The target, an RNase A-like domain-containing protein from Enterobacterales: MGQLKLLEHESIAGAKGGGHTIAKHVAKSSEELLERLARSPGLQSASTFTDLRTAEYAISRALRVNHSLIKHWAQQPASANVLELTYQAGKAVGFGYRQGGAIQLTSNSVRVVLLKKIYNGKPYYILTAYPIIR

The starting binder, a nanobody, numbered sequentially rather than by an antibody scheme: QVQLQESGGGLVQAGGSLRLSCAASGSIESMLLLGWYRQAPGKQRELVAHSFEGAPPDYADSVKGRFTISRDNAKNTVYLQMNSLKPEDTAVYYCNAIRDGGNGKISDYWGQGTQVTVSS

Backbone model:
Amino acid sequence: MGQLKLLEHESIAGAKGGGHTIAKHVAKSSEELLERLARSPGLQSASTFTDLRTAEYAISRALRVNHSLIKHWAQQPASANVLELTYQAGKAVGFGYRQGGAIQLTSNSVRVVLLKKIYNGKPYYILTAYPIIR
Amino acid sequence: QVQLQESGGGLVQAGGSLRLSCAASGSIESMLLLGWYRQAPGKQRELVAHSFEGAPPDYADSVKGRFTISRDNAKNTVYLQMNSLKPEDTAVYYCNAIRDGGNGKISDYWGQGTQVTVSS
Repeated sequence: MGQLKLLEHESIAGAKGGGHTIAKHVAKSSEELLERLARSPGLQSASTFTDLRTAEYAISRALRVNHSLIKHWAQQPASANVLELTYQAGKAVGFGYRQGGAIQLTSNSVRVVLLKKIYNGKPYYILTAYPIIR
Repeated sequence: QVQLQESGGGLVQAGGSLRLSCAASGSIESMLLLGWYRQAPGKQRELVAHSFEGAPPDYADSVKGRFTISRDNAKNTVYLQMNSLKPEDTAVYYCNAIRDGGNGKISDYWGQGTQVTVSS
């Protein structure tokens, strides 16, 4: 799968698709994450990758290690509409907060959610991705 | 747990209109994705429309310009306005919602479906 370009999946300036990884999960400040939690009482956590380079690396690794799973899922017409992937990066990729918490938590792992949809020549679209906060 | 209930299906002549509603038992405002799919007899379920927070809707090519997805967050309801209906639009229409709680599994909710039949 080569190096990921999140801009190809992101909804920017009224662009198509449902991706919001950059807008919600890349290089966000603590204040931005805490504001997001305050606006969204049902959200269990809010997190961010440290920067875009880190996000693209971590997500690309998650996709690469799950390549066979993604291929089979995308080829099956009856398979579920979304595929949830997890990847343990072995190093910090970002940080976040639990709902109601003030303690910054470091994350070494990534969740990627794919939507089964043809997008930019791929049989899937990255709906969201973020560091996991436990 | 969110439950989705579709309504507004029925029999209509070609060229007519229907409005489908999908009432949710919980908030739709924080959903990652809201959508409509359809399945005709003997065919695979196919996308009709997606609604994204903060971005334009996405439509299947076969319905562009004829169908409109919308939402009313206060009523926790998603709509599909279907105009200029064709016999090829005959199918069971399903409402779909996807929620990400941030630290749990992705929740993928489906309604039971509402039949739309377009006579020629």

The site spanned several target strands and their neighboring loops. The binder's CDR1 and CDR2 covered a largely hydrophobic patch around target Leu115 and Leu127, while CDR3 reached from target Val82 and Val113 to Gln44 and Ser45. Every structure and binding outcome here was computed, not measured. Each mutant was built on, and compared with, the best design so far, called the reference.

Asn96Lys changed a CDR3 residue that only grazed target Asn81. Taken on its own, it was predicted to disfavor binding strongly. No reliable complex emerged; the long, charged lysine may not have fitted there.

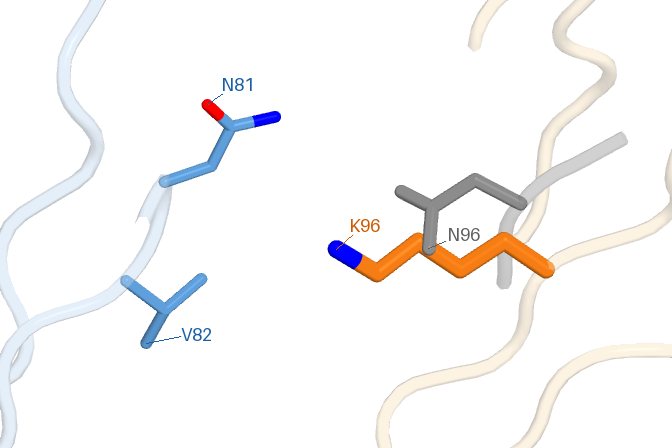
Asn96Lys near target Asn81 and Val82, with the old side chain gray, the new one orange and target residues blue. Dashes in these pictures mark polar contacts in a single prediction; only those that persist from model to model count as bonds in the text.

Ala55Ser + Gly104Gln altered a CDR2 residue brushing target Ser11, Ala15 and Gly17, and a CDR3 residue brushing target Glu84 and Arg111. In the prediction, this mutant performed on par with the reference. Gln104 lay against target Gln44 and the binder's Gly102 gained backbone hydrogen bonds, but its Leu32 lost target His20, so the changes may have canceled out.

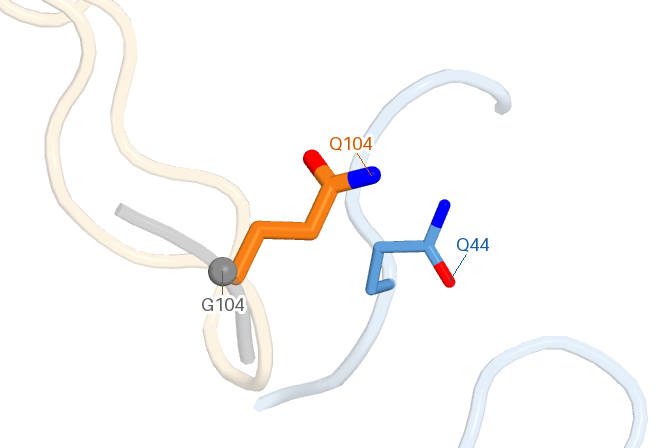
Gly104Gln with target Gln44.

Ile106Ser replaced a CDR3 side chain resting on target Glu84 and Val113, at a position whose backbone hydrogen-bonded to Glu84. It severely impaired predicted binding. The mutant could not be placed with confidence, probably because a small, polar serine left that surface uncovered.

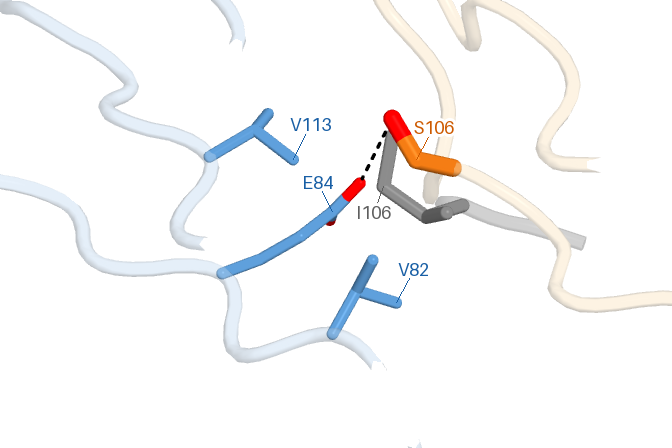
Ile106Ser with target Val82, Glu84 and Val113.

Gly102Ile + Gly104Glu replaced CDR3 glycines, the first bonded through its backbone to target Ser45, the second lightly touching target Glu84 and Arg111. When introduced into this binder, the pair weakened modeled binding. No dependable binding mode was found. A branched residue could have strained the loop, or glutamate could have repelled target Glu84.

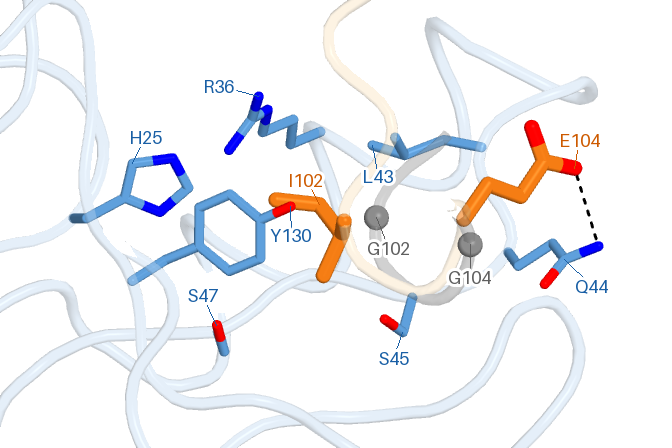
Gly102Ile + Gly104Glu with target residues including Gln44, Ser45 and Tyr130.

Gly101Arg added a side chain where the binder's backbone hydrogen-bonded to that of target Gln44. The complex was predicted to be tighter than the reference, and the mutation was kept. Arg101 retained that bond, paired with the backbone of target Ser45 too, and laid its side chain against Gln44. The binder's Asn103 also bonded to Gln44, suggesting a better-seated loop.

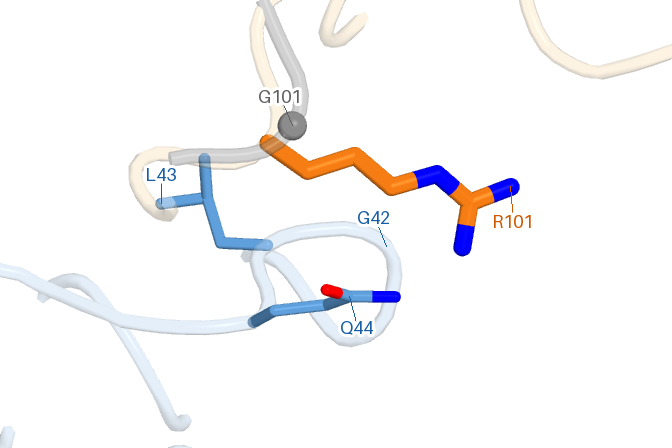
Gly101Arg with target Gly42, Leu43 and Gln44.

Leu32Gly + Ile106Trp changed the CDR1 leucine on target Leu127 and Thr128 and the isoleucine on target Glu84 and Val113. The computed effect on binding was highly detrimental, with no credible complex. Lost hydrophobic contact at 32, excess bulk at 106, or both could have been responsible.

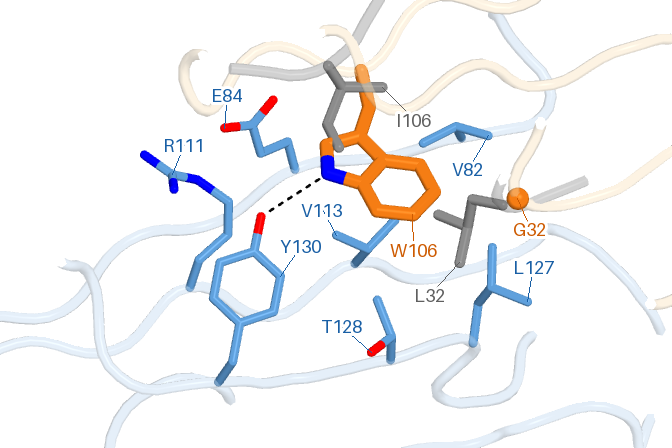
Leu32Gly + Ile106Trp with target residues including Glu84, Val113, Leu127 and Thr128.

Leu32Phe put an aromatic ring in place of the same leucine on target Leu127 and Thr128. By itself, it appeared in the model to disfavor binding. Phe32 kept Leu127 but lost Thr128, which suggested that shape mattered here as well as hydrophobicity.

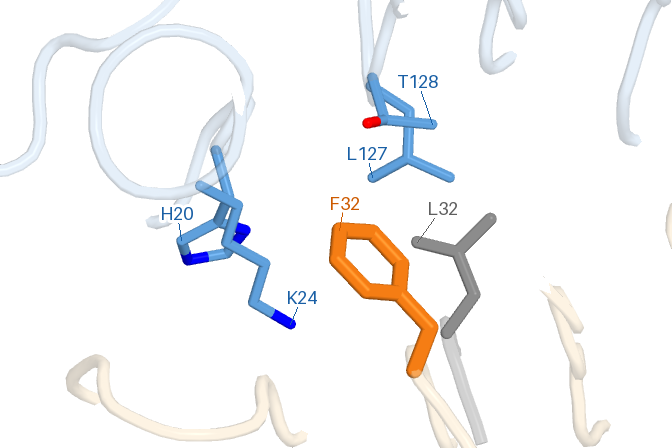
Leu32Phe with target His20, Lys24, Leu127 and Thr128.

Asp100Tyr + Gly102Tyr replaced the aspartate that touched and hydrogen-bonded to target Tyr130, and the glycine bonded to target Ser45. This mutant was predicted to perform far worse than the reference. Its position on the target was unresolved. Losing the aspartate's bond or crowding the loop with rings were both plausible causes.

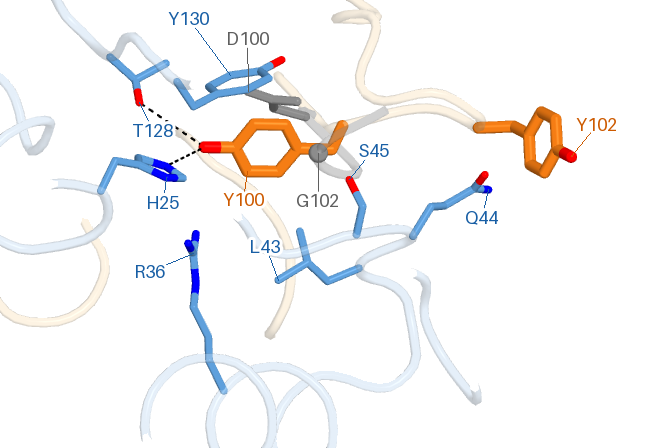
Asp100Tyr + Gly102Tyr with target residues including Gln44, Ser45 and Tyr130.

Gly102Gln changed only the glycine bonded to target Ser45. It hardly moved predicted binding. Gln102 preserved the backbone bond and reached target Leu43 and Tyr130, but the binder's Arg101 lost its bond to Ser45 and its Phe52 left target His20. A flexible side chain apparently fitted, without net benefit.

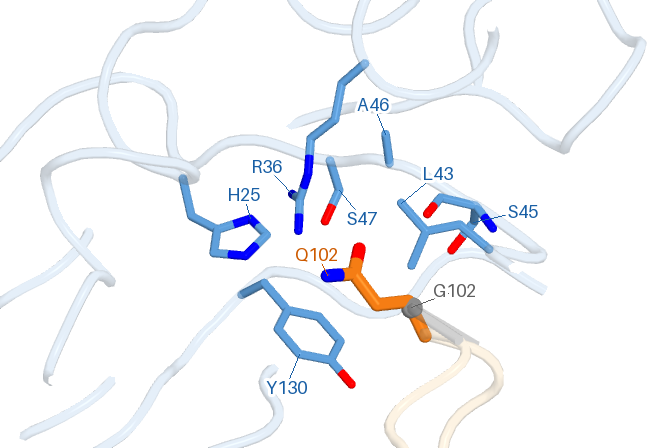
Gly102Gln with target residues including Leu43, Ser45 and Tyr130.

Pro56Arg + Asn103Gly changed a CDR2 proline with no steady contact and the asparagine that touched and bonded to target Gln44. Together they improved modeled binding, and both were carried forward. Arg56 hydrogen-bonded to the backbone of target Gly14 and touched Ala15, while the backbones of Gly103 and the binder's Gly104 bonded to target Ser45 and Gln44, respectively. Arginine's reach or glycine's flexibility may have helped, although the binder's Lys64 came near the like-charged target Lys16.

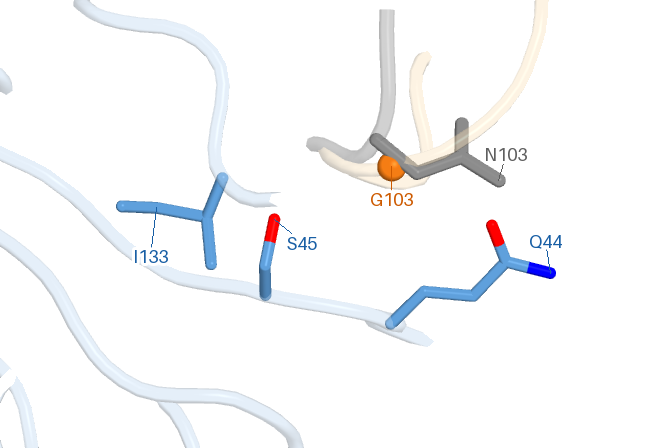
Asn103Gly with target Gln44, Ser45 and Ile133.

Ala55Asp + Ile106Tyr altered the alanine skimming target Ser11 and the isoleucine now contacting target Glu84, Arg111 and Val113. The mutant was expected to bind far less tightly than the reference, and gave no trustworthy complex. An aromatic residue at 106 was again suspect, though the added charge at 55 could not be excluded.

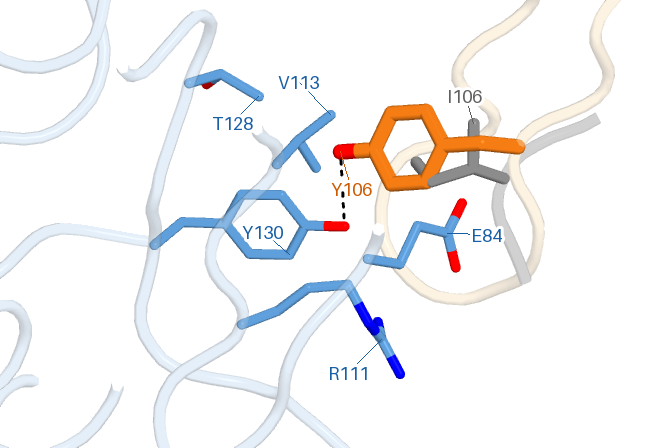
Ile106Tyr with target residues including Glu84, Arg111 and Val113.

Ile106Val shortened that isoleucine, on target Glu84, Arg111 and Val113, by one carbon. Its predicted effect on binding was detrimental. Val106 still held Glu84 and Val113 but no longer reached Arg111, and the binder's Arg56 lost its bond to target Gly14. With the other mutants at 106, this pointed to a spot closely matched to isoleucine.

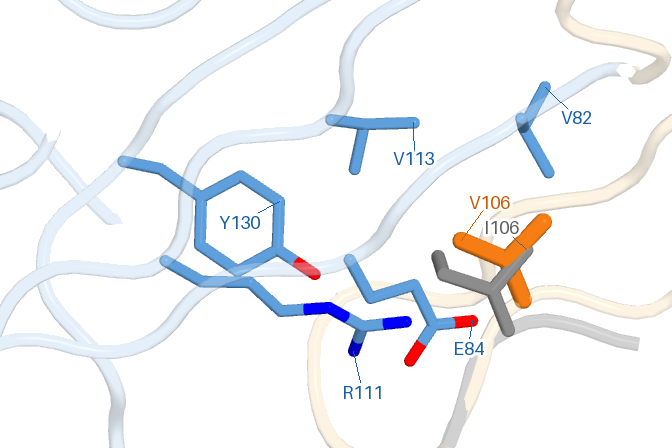
Ile106Val with target residues including Glu84, Arg111 and Val113.

Phe52Gly + Glu53Lys removed a CDR2 ring lying on target Gly17 and Leu127 and reversed a charge at the edge of target Lys24. The pair appeared, computationally, to disfavor binding. Gly52 made no lasting contact, Lys53 only grazed target His20, and the binder's His50 and Arg56 lost their hold on target Leu115 and Gly14. Either the missing ring or repulsion between lysines could have loosened CDR2.

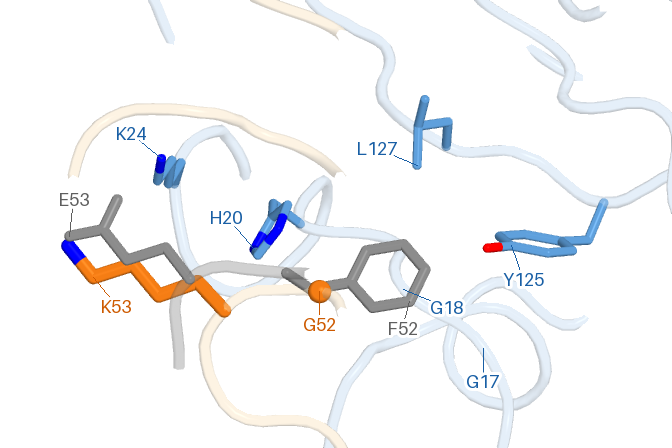
Phe52Gly + Glu53Lys with target residues including Gly17, His20, Lys24 and Leu127.

Gly54Leu + Asp108Asn changed a CDR2 glycine without steady contact and a CDR3 aspartate just touching target Asn81. This mutant was predicted to perform better than the reference and replaced it. Leu54 settled against target His20 and Lys24, and Asn108 hydrogen-bonded to Asn81. Framework contacts shifted too, gaining target Ala78 and Ser79 while giving up Pro77 and some packing on Lys117. Added nonpolar contact and an amide able to donate hydrogen bonds were both plausible contributors.

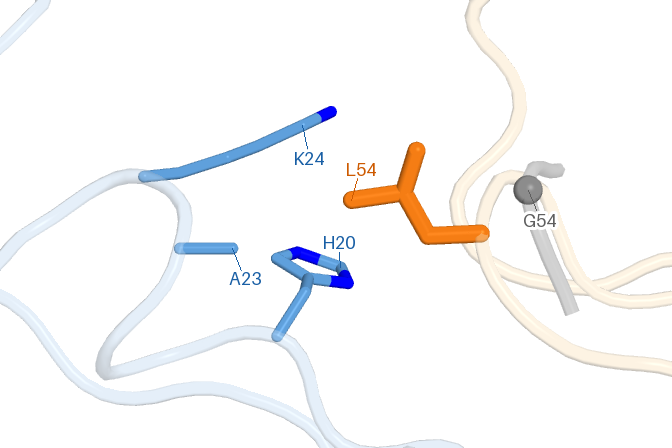
Gly54Leu with target His20, Ala23 and Lys24.

Gly102Gln was tried again in this new background, where the glycine still bonded to target Ser45. It left computed binding about the same. Gln102 touched target Leu43 and Tyr130 and hydrogen-bonded to His25, but the binder's Arg101 and Gly103 lost their bonds to Ser45, probably offsetting the gain.

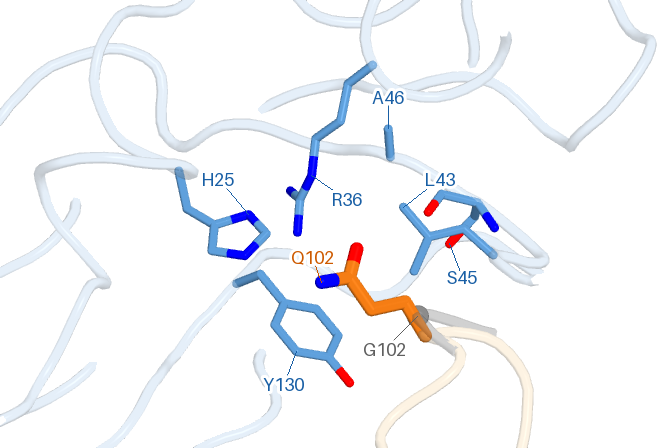
Gly102Gln with target residues including His25, Leu43, Ser45 and Tyr130.

Ile98Val trimmed the CDR3 side chain resting on target Val82. When introduced into this binder, it had little effect on predicted binding. Val98 still met Val82, so the extra carbon seemed dispensable, although the binder's Leu33 and Leu54 lost contact with target Leu127 and His20, respectively.

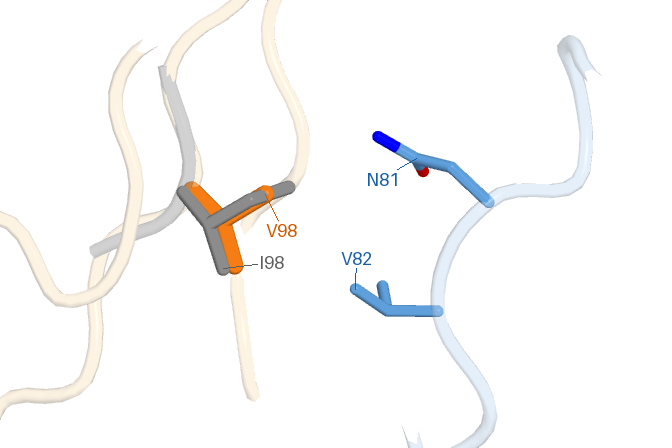
Ile98Val with target Asn81 and Val82.

The best design carried Gly54Leu + Pro56Arg + Gly101Arg + Asn103Gly + Asp108Asn. It had a confidently modeled interface and was predicted to bind far better than the start: QVQLQESGGGLVQAGGSLRLSCAASGSIESMLLLGWYRQAPGKQRELVAHSFELARPDYADSVKGRFTISRDNAKNTVYLQMNSLKPEDTAVYYCNAIRDRGGGKISNYWGQGTQVTVSS

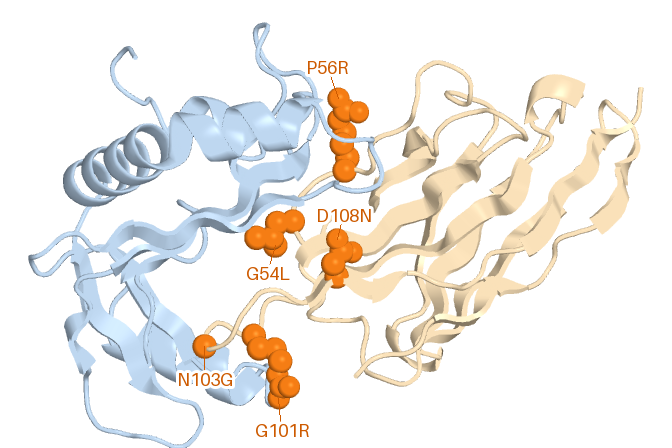
The whole final complex, with the target pale blue, the binder pale orange and side chains that differ from the start as orange spheres.

Overall, the predictions favored well-fitted hydrophobic side chains on the target's strands: binder Ile106 on Val113 and Glu84, Leu32 on Leu127 and Thr128, and isoleucine or valine at 98 on Val82. Binder Leu33, His50 and Phe52 covered target Leu115. They also favored a CDR3 that offered backbone hydrogen bonds to target Gln44 and Ser45, with arginine at 101 and glycines at 102 to 104; glutamine at 102 was tolerated but added nothing.

Around this core, the favored design placed binder Leu54 on target His20 and Lys24, Arg56 at Gly14, and Asn96 and Asn108 at Asn81. Its acidic Glu53, Asp58 and Asp100 met target Lys24, Lys117 and Tyr130, respectively. Of the retained mutations, only Gly101Arg was tested alone.

The predictions argued most clearly against lysine at binder position 96, phenylalanine at 32 and anything smaller than isoleucine at 106. On evidence from paired mutations only, they also discouraged aromatics at 100, 102 or 106, isoleucine at 102 alongside glutamate at 104, glycine at 32 or 52, and lysine at 53.